Side-chain swaps in a minibinder against a bacterial dUTPase

A methionine at the very start of the target chain marked one end of the binding site, which continued along a lysine-rich strand and took in nearby loops. The target was a bacterial deoxyuridine 5'-triphosphate nucleotidohydrolase (dUTPase), and the starting design was a 75-residue minibinder.

Target sequence: MLTLKMKKMRPGAIIPKRATAGSAGLDLCACTEGEVVLKAGKRTVIPTGIAIAIENNETAAFIYARSGLGIKHGISLSNGVGVIDSDYRGEICVGLINTSNEDYAIQPGERIAQLVLAPVIPAEPTEVETLDETERGAGGFGSTGR

Starting binder sequence: DYEDDSIEELEDVLRRLVPGSELEVYRDGDFAVIMFHFNINGEEYAYFSVGPGDDEEVRRVLRKMIEDVRELARR

The two are predicted to dock like this:
Amino acid sequence: MLTLKMKKMRPGAIIPKRATAGSAGLDLCACTEGEVVLKAGKRTVIPTGIAIAIENNETAAFIYARSGLGIKHGISLSNGVGVIDSDYRGEICVGLINTSNEDYAIQPGERIAQLVLAPVIPAEPTEVETLDETERGAGGFGSTGR
Amino acid sequence: DYEDDSIEELEDVLRRLVPGSELEVYRDGDFAVIMFHFNINGEEYAYFSVGPGDDEEVRRVLRKMIEDVRELARR
Repeated sequence: MLTLKMKKMRPGAIIPKRATAGSAGLDLCACTEGEVVLKAGKRTVIPTGIAIAIENNETAAFIYARSGLGIKHGISLSNGVGVIDSDYRGEICVGLINTSNEDYAIQPGERIAQLVLAPVIPAEPTEVETLDETERGAGGFGSTGR
Repeated sequence: DYEDDSIEELEDVLRRLVPGSELEVYRDGDFAVIMFHFNINGEEYAYFSVGPGDDEEVRRVLRKMIEDVRELARR
């Protein structure tokens, strides 16, 4: 089993929850004192008031956009996908960009992203002089199959 | 500590350790969910555990939660 530990860092923070039993992620909600207007073509950083802990290095937390915000309002993550390393204990903040031509008002408590936990491989990088031979070899596309 | 305690006994320990906390343990075959919401020294926490887990794994997770609560309470 995997344990996600969560702490409220500020009043008004909302503990992340799944919207449905089948949801891949946990809702991250804006923890702001009032509405924040994200102007057309601009970026902002929205605090969630939440810190998390994952007590191994084989799991990472990822921040994904909400499809509704992206599709309907052109609001996406400034960095595409956020990566939260297993040793990060600070407040989760969400960078948002408005790719539309209309301003968007972010409300306190609004679901602005989702948190997804996924396994990662903490491989130790090792320099080698040679690589094992394969049928593909050093070729890119089509090198063995013609 | 608590290696021989049943799941129900470990749940009781957590509930007594943090009066007013919310603890749910759900099991369906080899799958388990544990949700634990608690407040220590005015700070709010939520622990969420999910995945494949037999009785031993559920007990291990609950024991870890007990250890964490005691650690947080000492601060």

All structures and outcomes described here were computed predictions, and none was tested by experiment.

In the starting model, the binder's third strand paired through backbone hydrogen bonds with target Leu2, Leu4, Met6 and Lys8, while its second strand and second helix gathered around target Met1. Each step applied one or two swaps to the binder and was compared with the reference, the best design up to that point.

Step 1 combined Glu44Leu and Ala46Ile, and predicted binding in this variant was far weaker than in the reference. Both third-strand positions kept their backbone hydrogen bonds, but leucine could not replace the salt bridge to target Lys8. Isoleucine met target Met6 and Ile15, as alanine had, while binder Tyr47 lost contact with target Thr3. The lost charge, the added bulk or both could have been responsible.

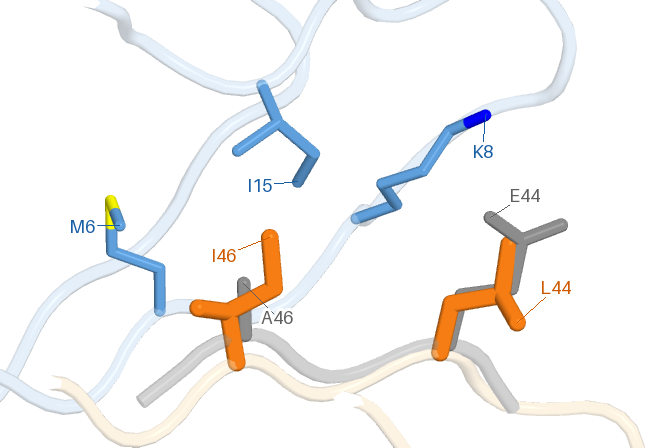
Ala46Ile and Glu44Leu, with old side chains in gray, new ones in orange, and target Met6, Lys8 and Ile15 in blue. The close-ups each come from a single predicted structure, whose polar contacts are dashed; the text goes by what most predictions agree on, which may be fewer bonds.

Following Ala32Arg and Glu44Pro in step 2, the target was predicted to be bound less well than by the reference. Arginine on the second strand retained alanine's contact with target Met1. Proline, which has neither a charge nor an amide hydrogen, lost both the salt bridge and the backbone hydrogen bond to target Lys8. New contacts from binder Asp28 and Phe31 to target Ala21 apparently did not compensate.

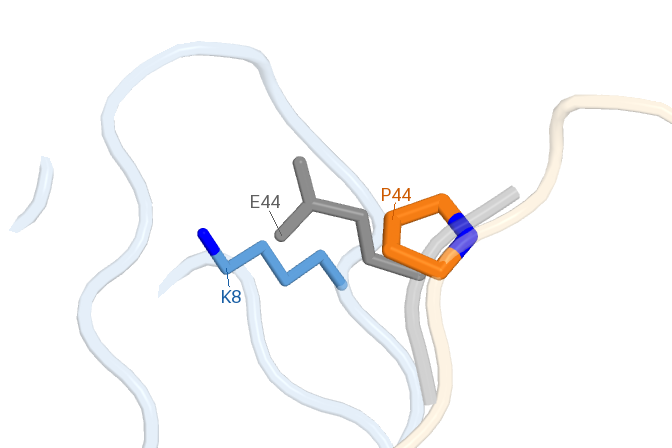
Glu44Pro beside target Lys8.

In step 3, incorporating Ala46Lys sharply reduced predicted affinity. Lysine preserved the backbone bond to target Met6 and the contacts with Met6 and Ile15, but binder Tyr47 again parted from target Thr3. A long, charged side chain probably fitted poorly against these nonpolar neighbors.

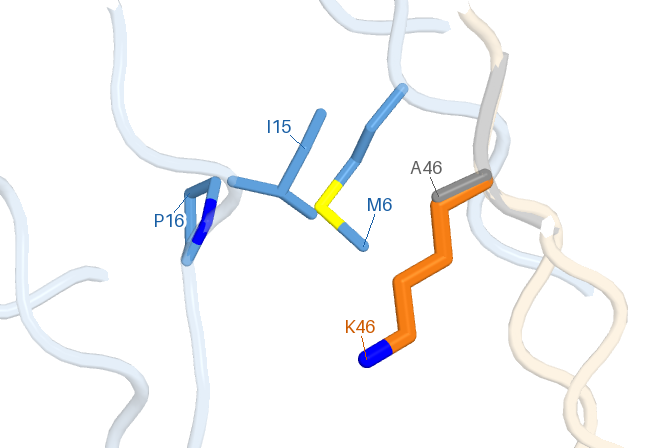
Ala46Lys with target Met6, Ile15 and Pro16.

In the Tyr47Asp variant of step 4, modelled binding was weaker than in the reference. The third-strand tyrosine had lain across target Thr3 and Lys5, whereas aspartate reached only Lys5 and formed no salt bridge with it. A broad ring seemed to suit this surface better than a short side chain of complementary charge.

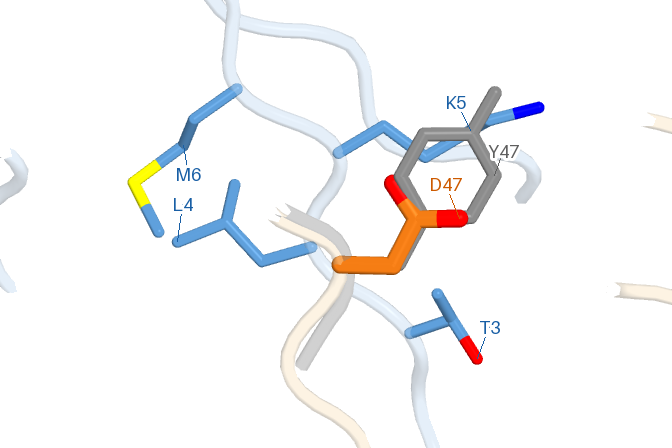
Tyr47Asp opposite target Thr3, Leu4, Lys5 and Met6.

After Ala46Leu and Val50Ile in step 5, the target was expected to be held less well than by the reference. Both positions kept their strand pairing, and leucine still touched target Met6 and Ile15. As with the other enlargements of binder Ala46, however, binder Tyr47 came away from target Thr3. This suggested crowding at position 46, although a cost from Val50Ile could not be excluded.

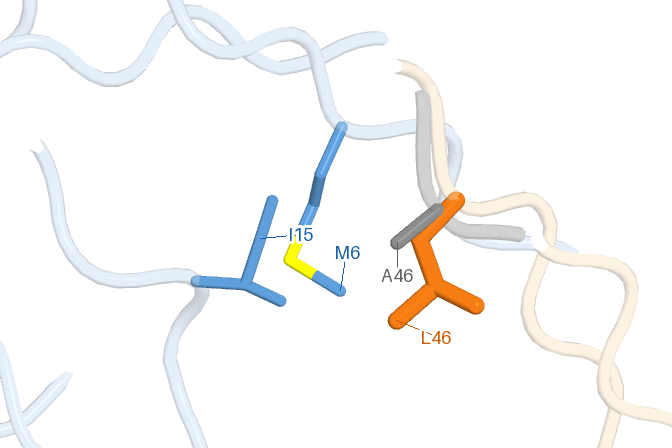
Ala46Leu beside target Met6 and Ile15.

Introducing Phe48Glu in step 6 lowered predicted affinity. This third-strand position exchanged its packing against target Met6 for a salt bridge with target Arg18. Farther along the strand, binder Val50 lost its backbone bond to target Leu2, and binder Ser49 shifted toward target Met1 and Leu2. The new ion pair probably did not repay the lost nonpolar contact and disturbed pairing.

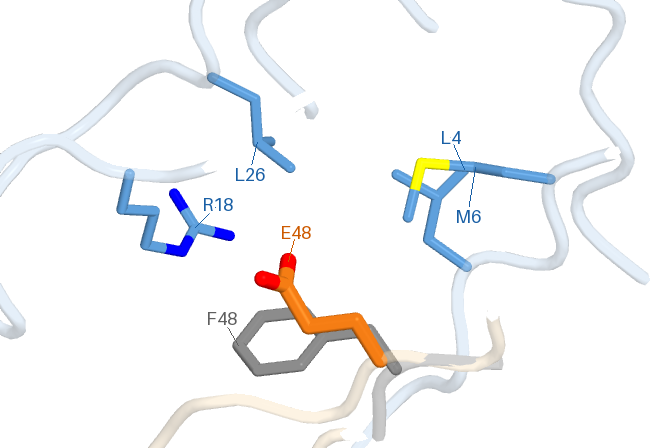
Phe48Glu among target Leu4, Met6, Arg18 and Leu26.

Step 7 paired Glu43Asp with Phe48Leu, and computed binding in this variant was stronger than in the reference. The shorter aspartate kept the salt bridge to target Lys7. Leucine retained the backbone bond to target Leu4 and rested against target Leu26, whereas phenylalanine had contacted Met6. A better nonpolar fit was plausible, but neither swap was tried alone. Both were carried forward in the new reference.

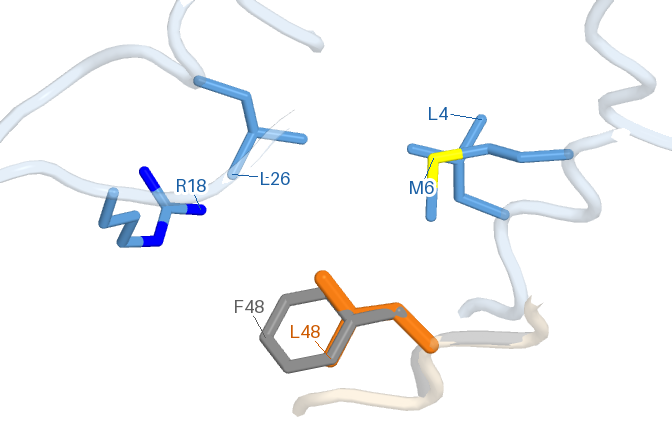
Phe48Leu among target Leu4, Met6, Arg18 and Leu26.

Following Val50Glu in step 8, the target was predicted to be bound about as well as by the reference. Glutamate gained a salt bridge with target Arg18 but gave up valine's backbone bond to target Leu2, and binder Ser49 moved its hydrogen bond from target Thr3 to the Leu2 backbone. Gains and losses appeared to cancel, and the swap was not kept.

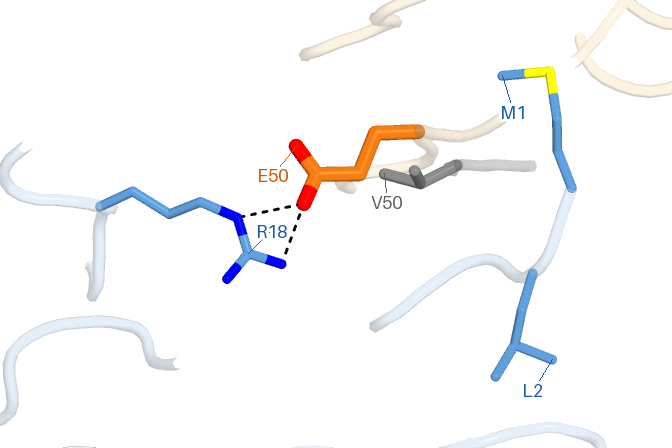
Val50Glu with target Met1, Leu2 and Arg18.

In step 9, Val61Leu in the second helix reduced modelled affinity. Leucine touched target Met1 just as valine had, but binder Tyr47 no longer lay against target Thr3. The longer side chain may have unsettled the packing nearby.

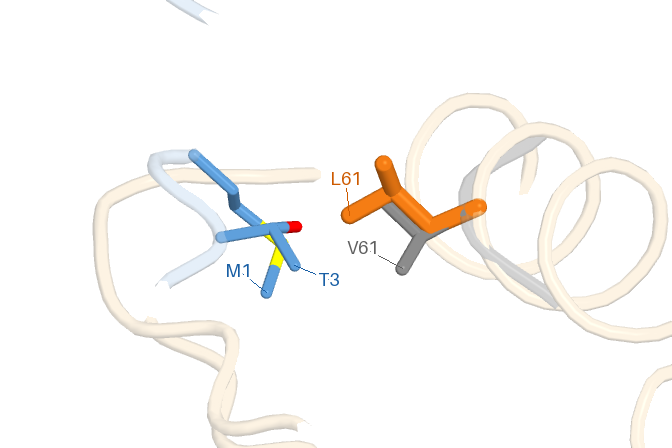
Val61Leu near target Met1 and Thr3.

In the Met65His variant of step 10, predicted binding was stronger than in the reference. The methionine, also in the second helix, had made no consistent contact with the target, and histidine only grazed target Thr3, so the contacts did not explain the gain. This variant became the reference.

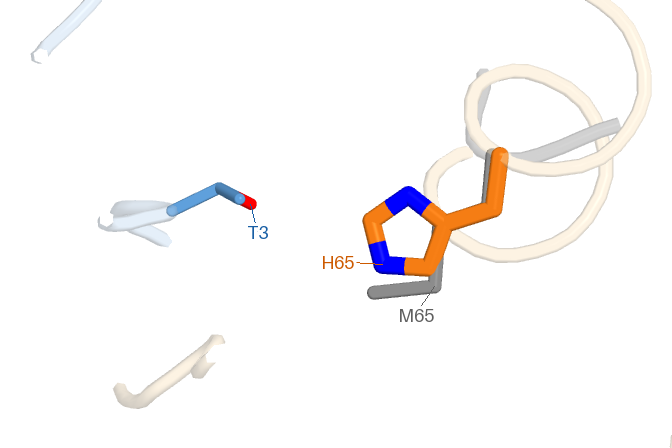
Met65His near target Thr3.

After Glu44Phe and Val61Ala in step 11, the target was expected to be bound far less well than by the reference. The variant could not be placed reliably on the target, leaving its contacts unknown. The swaps removed the charge that had paired with target Lys8 and shortened a side chain that had supported target Met1, and either change could have contributed.

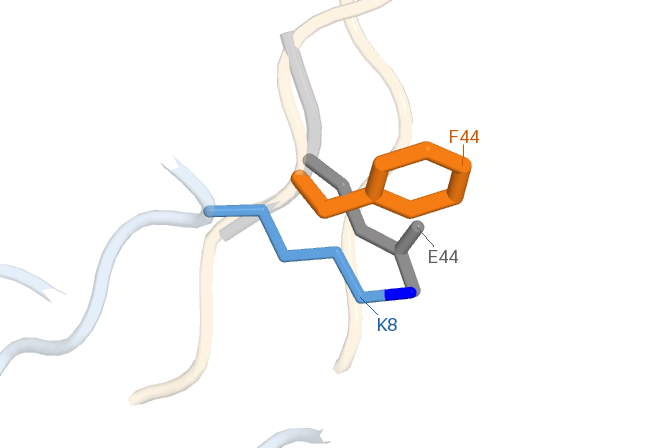
Glu44Phe beside target Lys8, with the variant superimposed on the earlier design's pose.

Incorporating Pro52Val in step 12 left predicted affinity essentially unchanged. At this third-strand position, proline and valine both merely brushed target Met1, consistent with a peripheral role. The reference kept its proline.

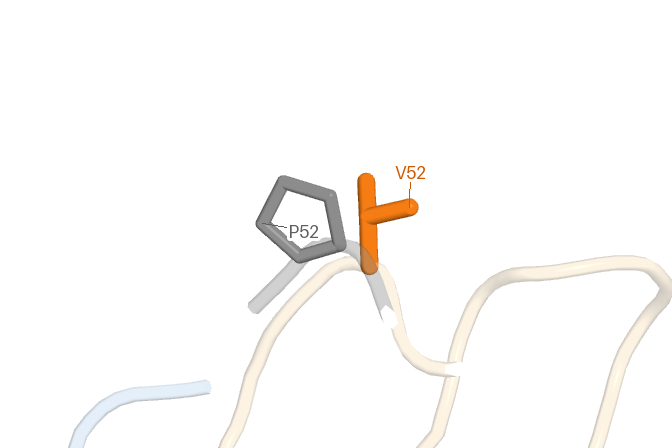
Pro52Val, with no target residue near enough to be drawn.

In the Glu57Leu variant of step 13, computed binding was weaker than in the reference. From the second helix, glutamate had both touched target Met1 and hydrogen-bonded to its backbone. Leucine kept only the packing, so the missing polar bond was a likely cause. Binder Tyr47 also left target Thr3, and a salt bridge gained between binder Lys64 and target Glu55 did not rescue the variant.

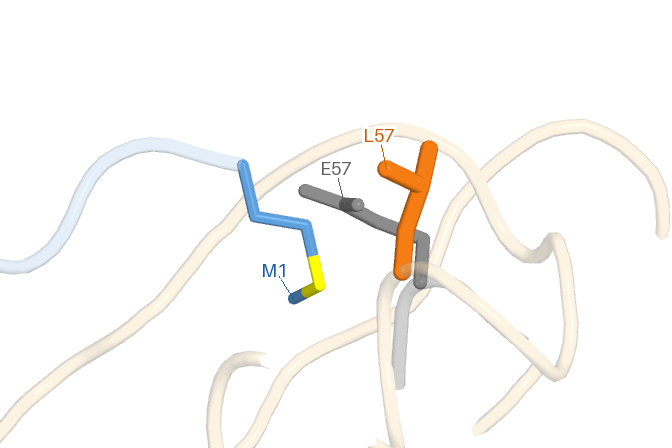
Glu57Leu beside target Met1.

Following Met35Gln and Val50Glu in step 14, the target was predicted to be held about as well as by the reference. On the second strand, where methionine had lacked a steady partner, glutamine touched target Arg18 and hydrogen-bonded to its backbone. Binder Glu50 formed a salt bridge with the same arginine, this time staying paired with target Leu2. Binder His65 settled against target Thr3 as binder Tyr47 left it. The added polar contacts may only have repaid the cost of shedding water, and neither swap was kept.

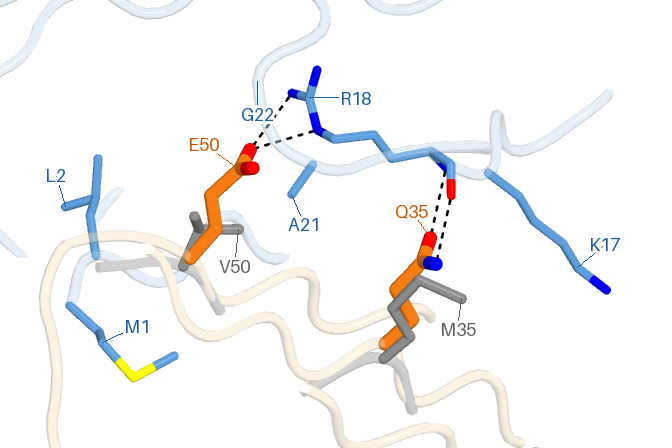
Val50Glu and Met35Gln with target Met1, Leu2, Lys17, Arg18, Ala21 and Gly22.

In step 15, introducing Val50Glu with Val58Ile did not appreciably alter modelled affinity. Glutamate again reached target Arg18 while keeping the backbone bond to target Leu2. Isoleucine in the second helix, like valine before it, made only glancing contact with target Met1. The reference stood.

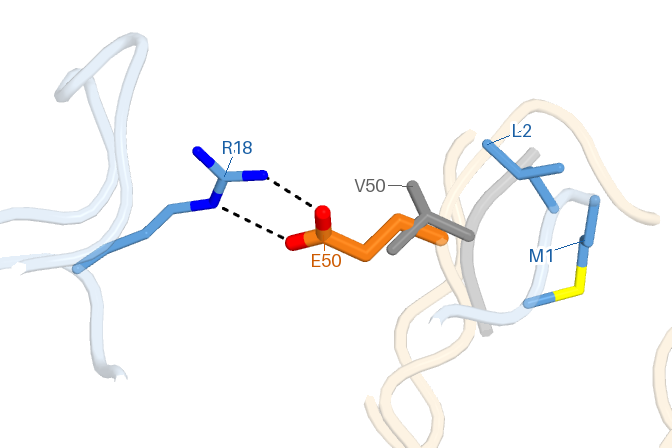
Val50Glu near target Met1, Leu2 and Arg18.

Step 16 combined His37Ile and Tyr47Leu, and predicted binding in this variant was far weaker than in the reference. The second-strand histidine had rested on target Ile15, whereas isoleucine only skimmed target Lys17. Leucine at position 47 contacted target Lys5 but not Thr3, as aspartate had in step 4. Each swap removed a ring and a contact, and their shares of the loss could not be separated.

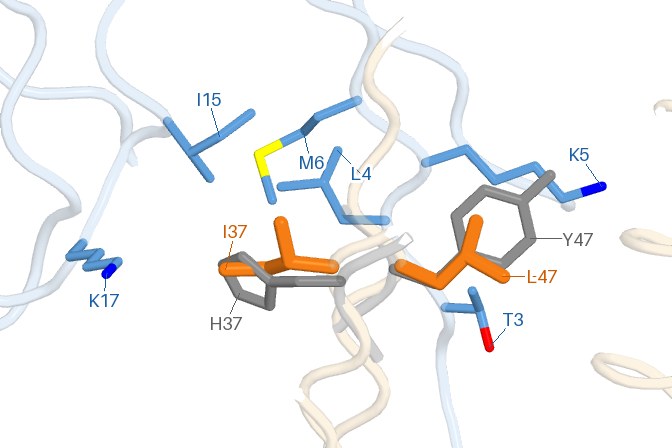
Tyr47Leu and His37Ile with target Thr3, Leu4, Lys5, Met6, Ile15 and Lys17.

After Asn41Arg and Val50Glu in step 17, the target was expected to be bound about as well as by the reference. Binder position 41, in a loop, made no lasting target contact with either side chain. Glutamate once more paired with target Arg18, binder Lys64 paired with target Glu55, and binder His65 replaced Tyr47 against target Thr3. The extra salt bridges seemed to bring no net benefit, and the swaps were not kept.

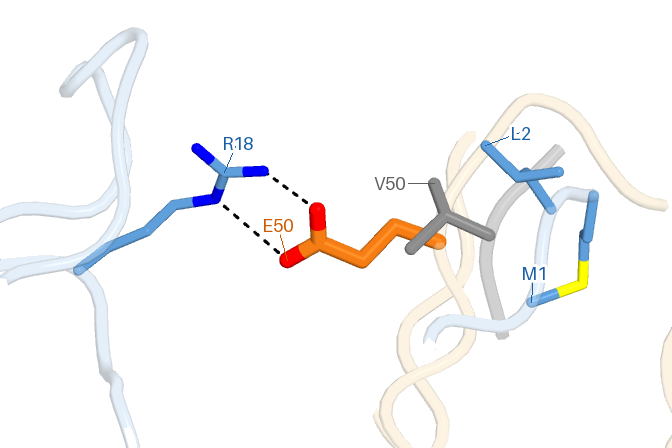
Val50Glu alongside target Met1, Leu2 and Arg18.

The best design overall was that of step 10, carrying Glu43Asp, Phe48Leu and Met65His. It was predicted to bind better than the starting design, and its interface was modelled with confidence.

Final binder sequence: DYEDDSIEELEDVLRRLVPGSELEVYRDGDFAVIMFHFNINGDEYAYLSVGPGDDEEVRRVLRKHIEDVRELARR

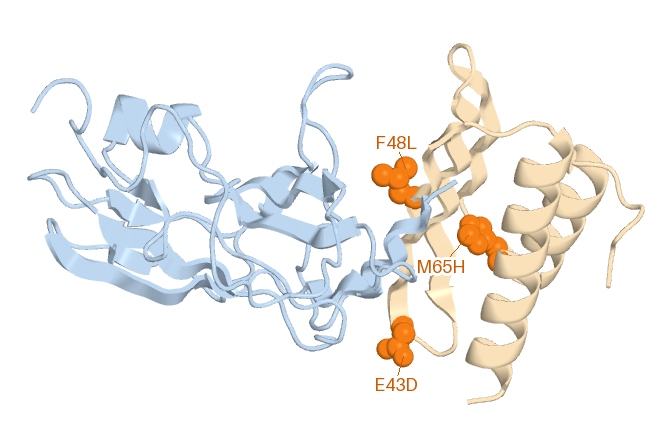
The whole final complex, with the target in pale blue, the binder in pale orange, and side chains that differ from the start as orange spheres.

Taken together, the predictions favored a binder strand that paired with the target's N-terminal strand through positions 44, 46, 48 and 50, with acidic side chains facing the lysines. In the best design, binder Asp43 met target Lys7, binder Glu44 met target Lys8, and binder Asp68 met target Lys5. The preferred strand had a small alanine at 46 against target Met6 and Ile15, a tyrosine at 47 spanning target Thr3 and Lys5, and a nonpolar residue at 48, best as leucine alongside Asp43. Around target Met1, the models favored a hydrogen-bonding glutamate at binder position 57 and a compact valine at 61. They also favored histidine at 65, for unclear reasons, and the best design retained His37 against target Ile15.

The predictions disfavored larger side chains at binder position 46, acidic ones at 47 or 48, and leucine at 57 or 61. Every variant that replaced binder Glu44 also fared worse, though each carried a second swap. Reaching for target Arg18 brought no predicted gain, so the models favored preserving the strand pairing and its close packing over adding salt bridges at the edge of the site.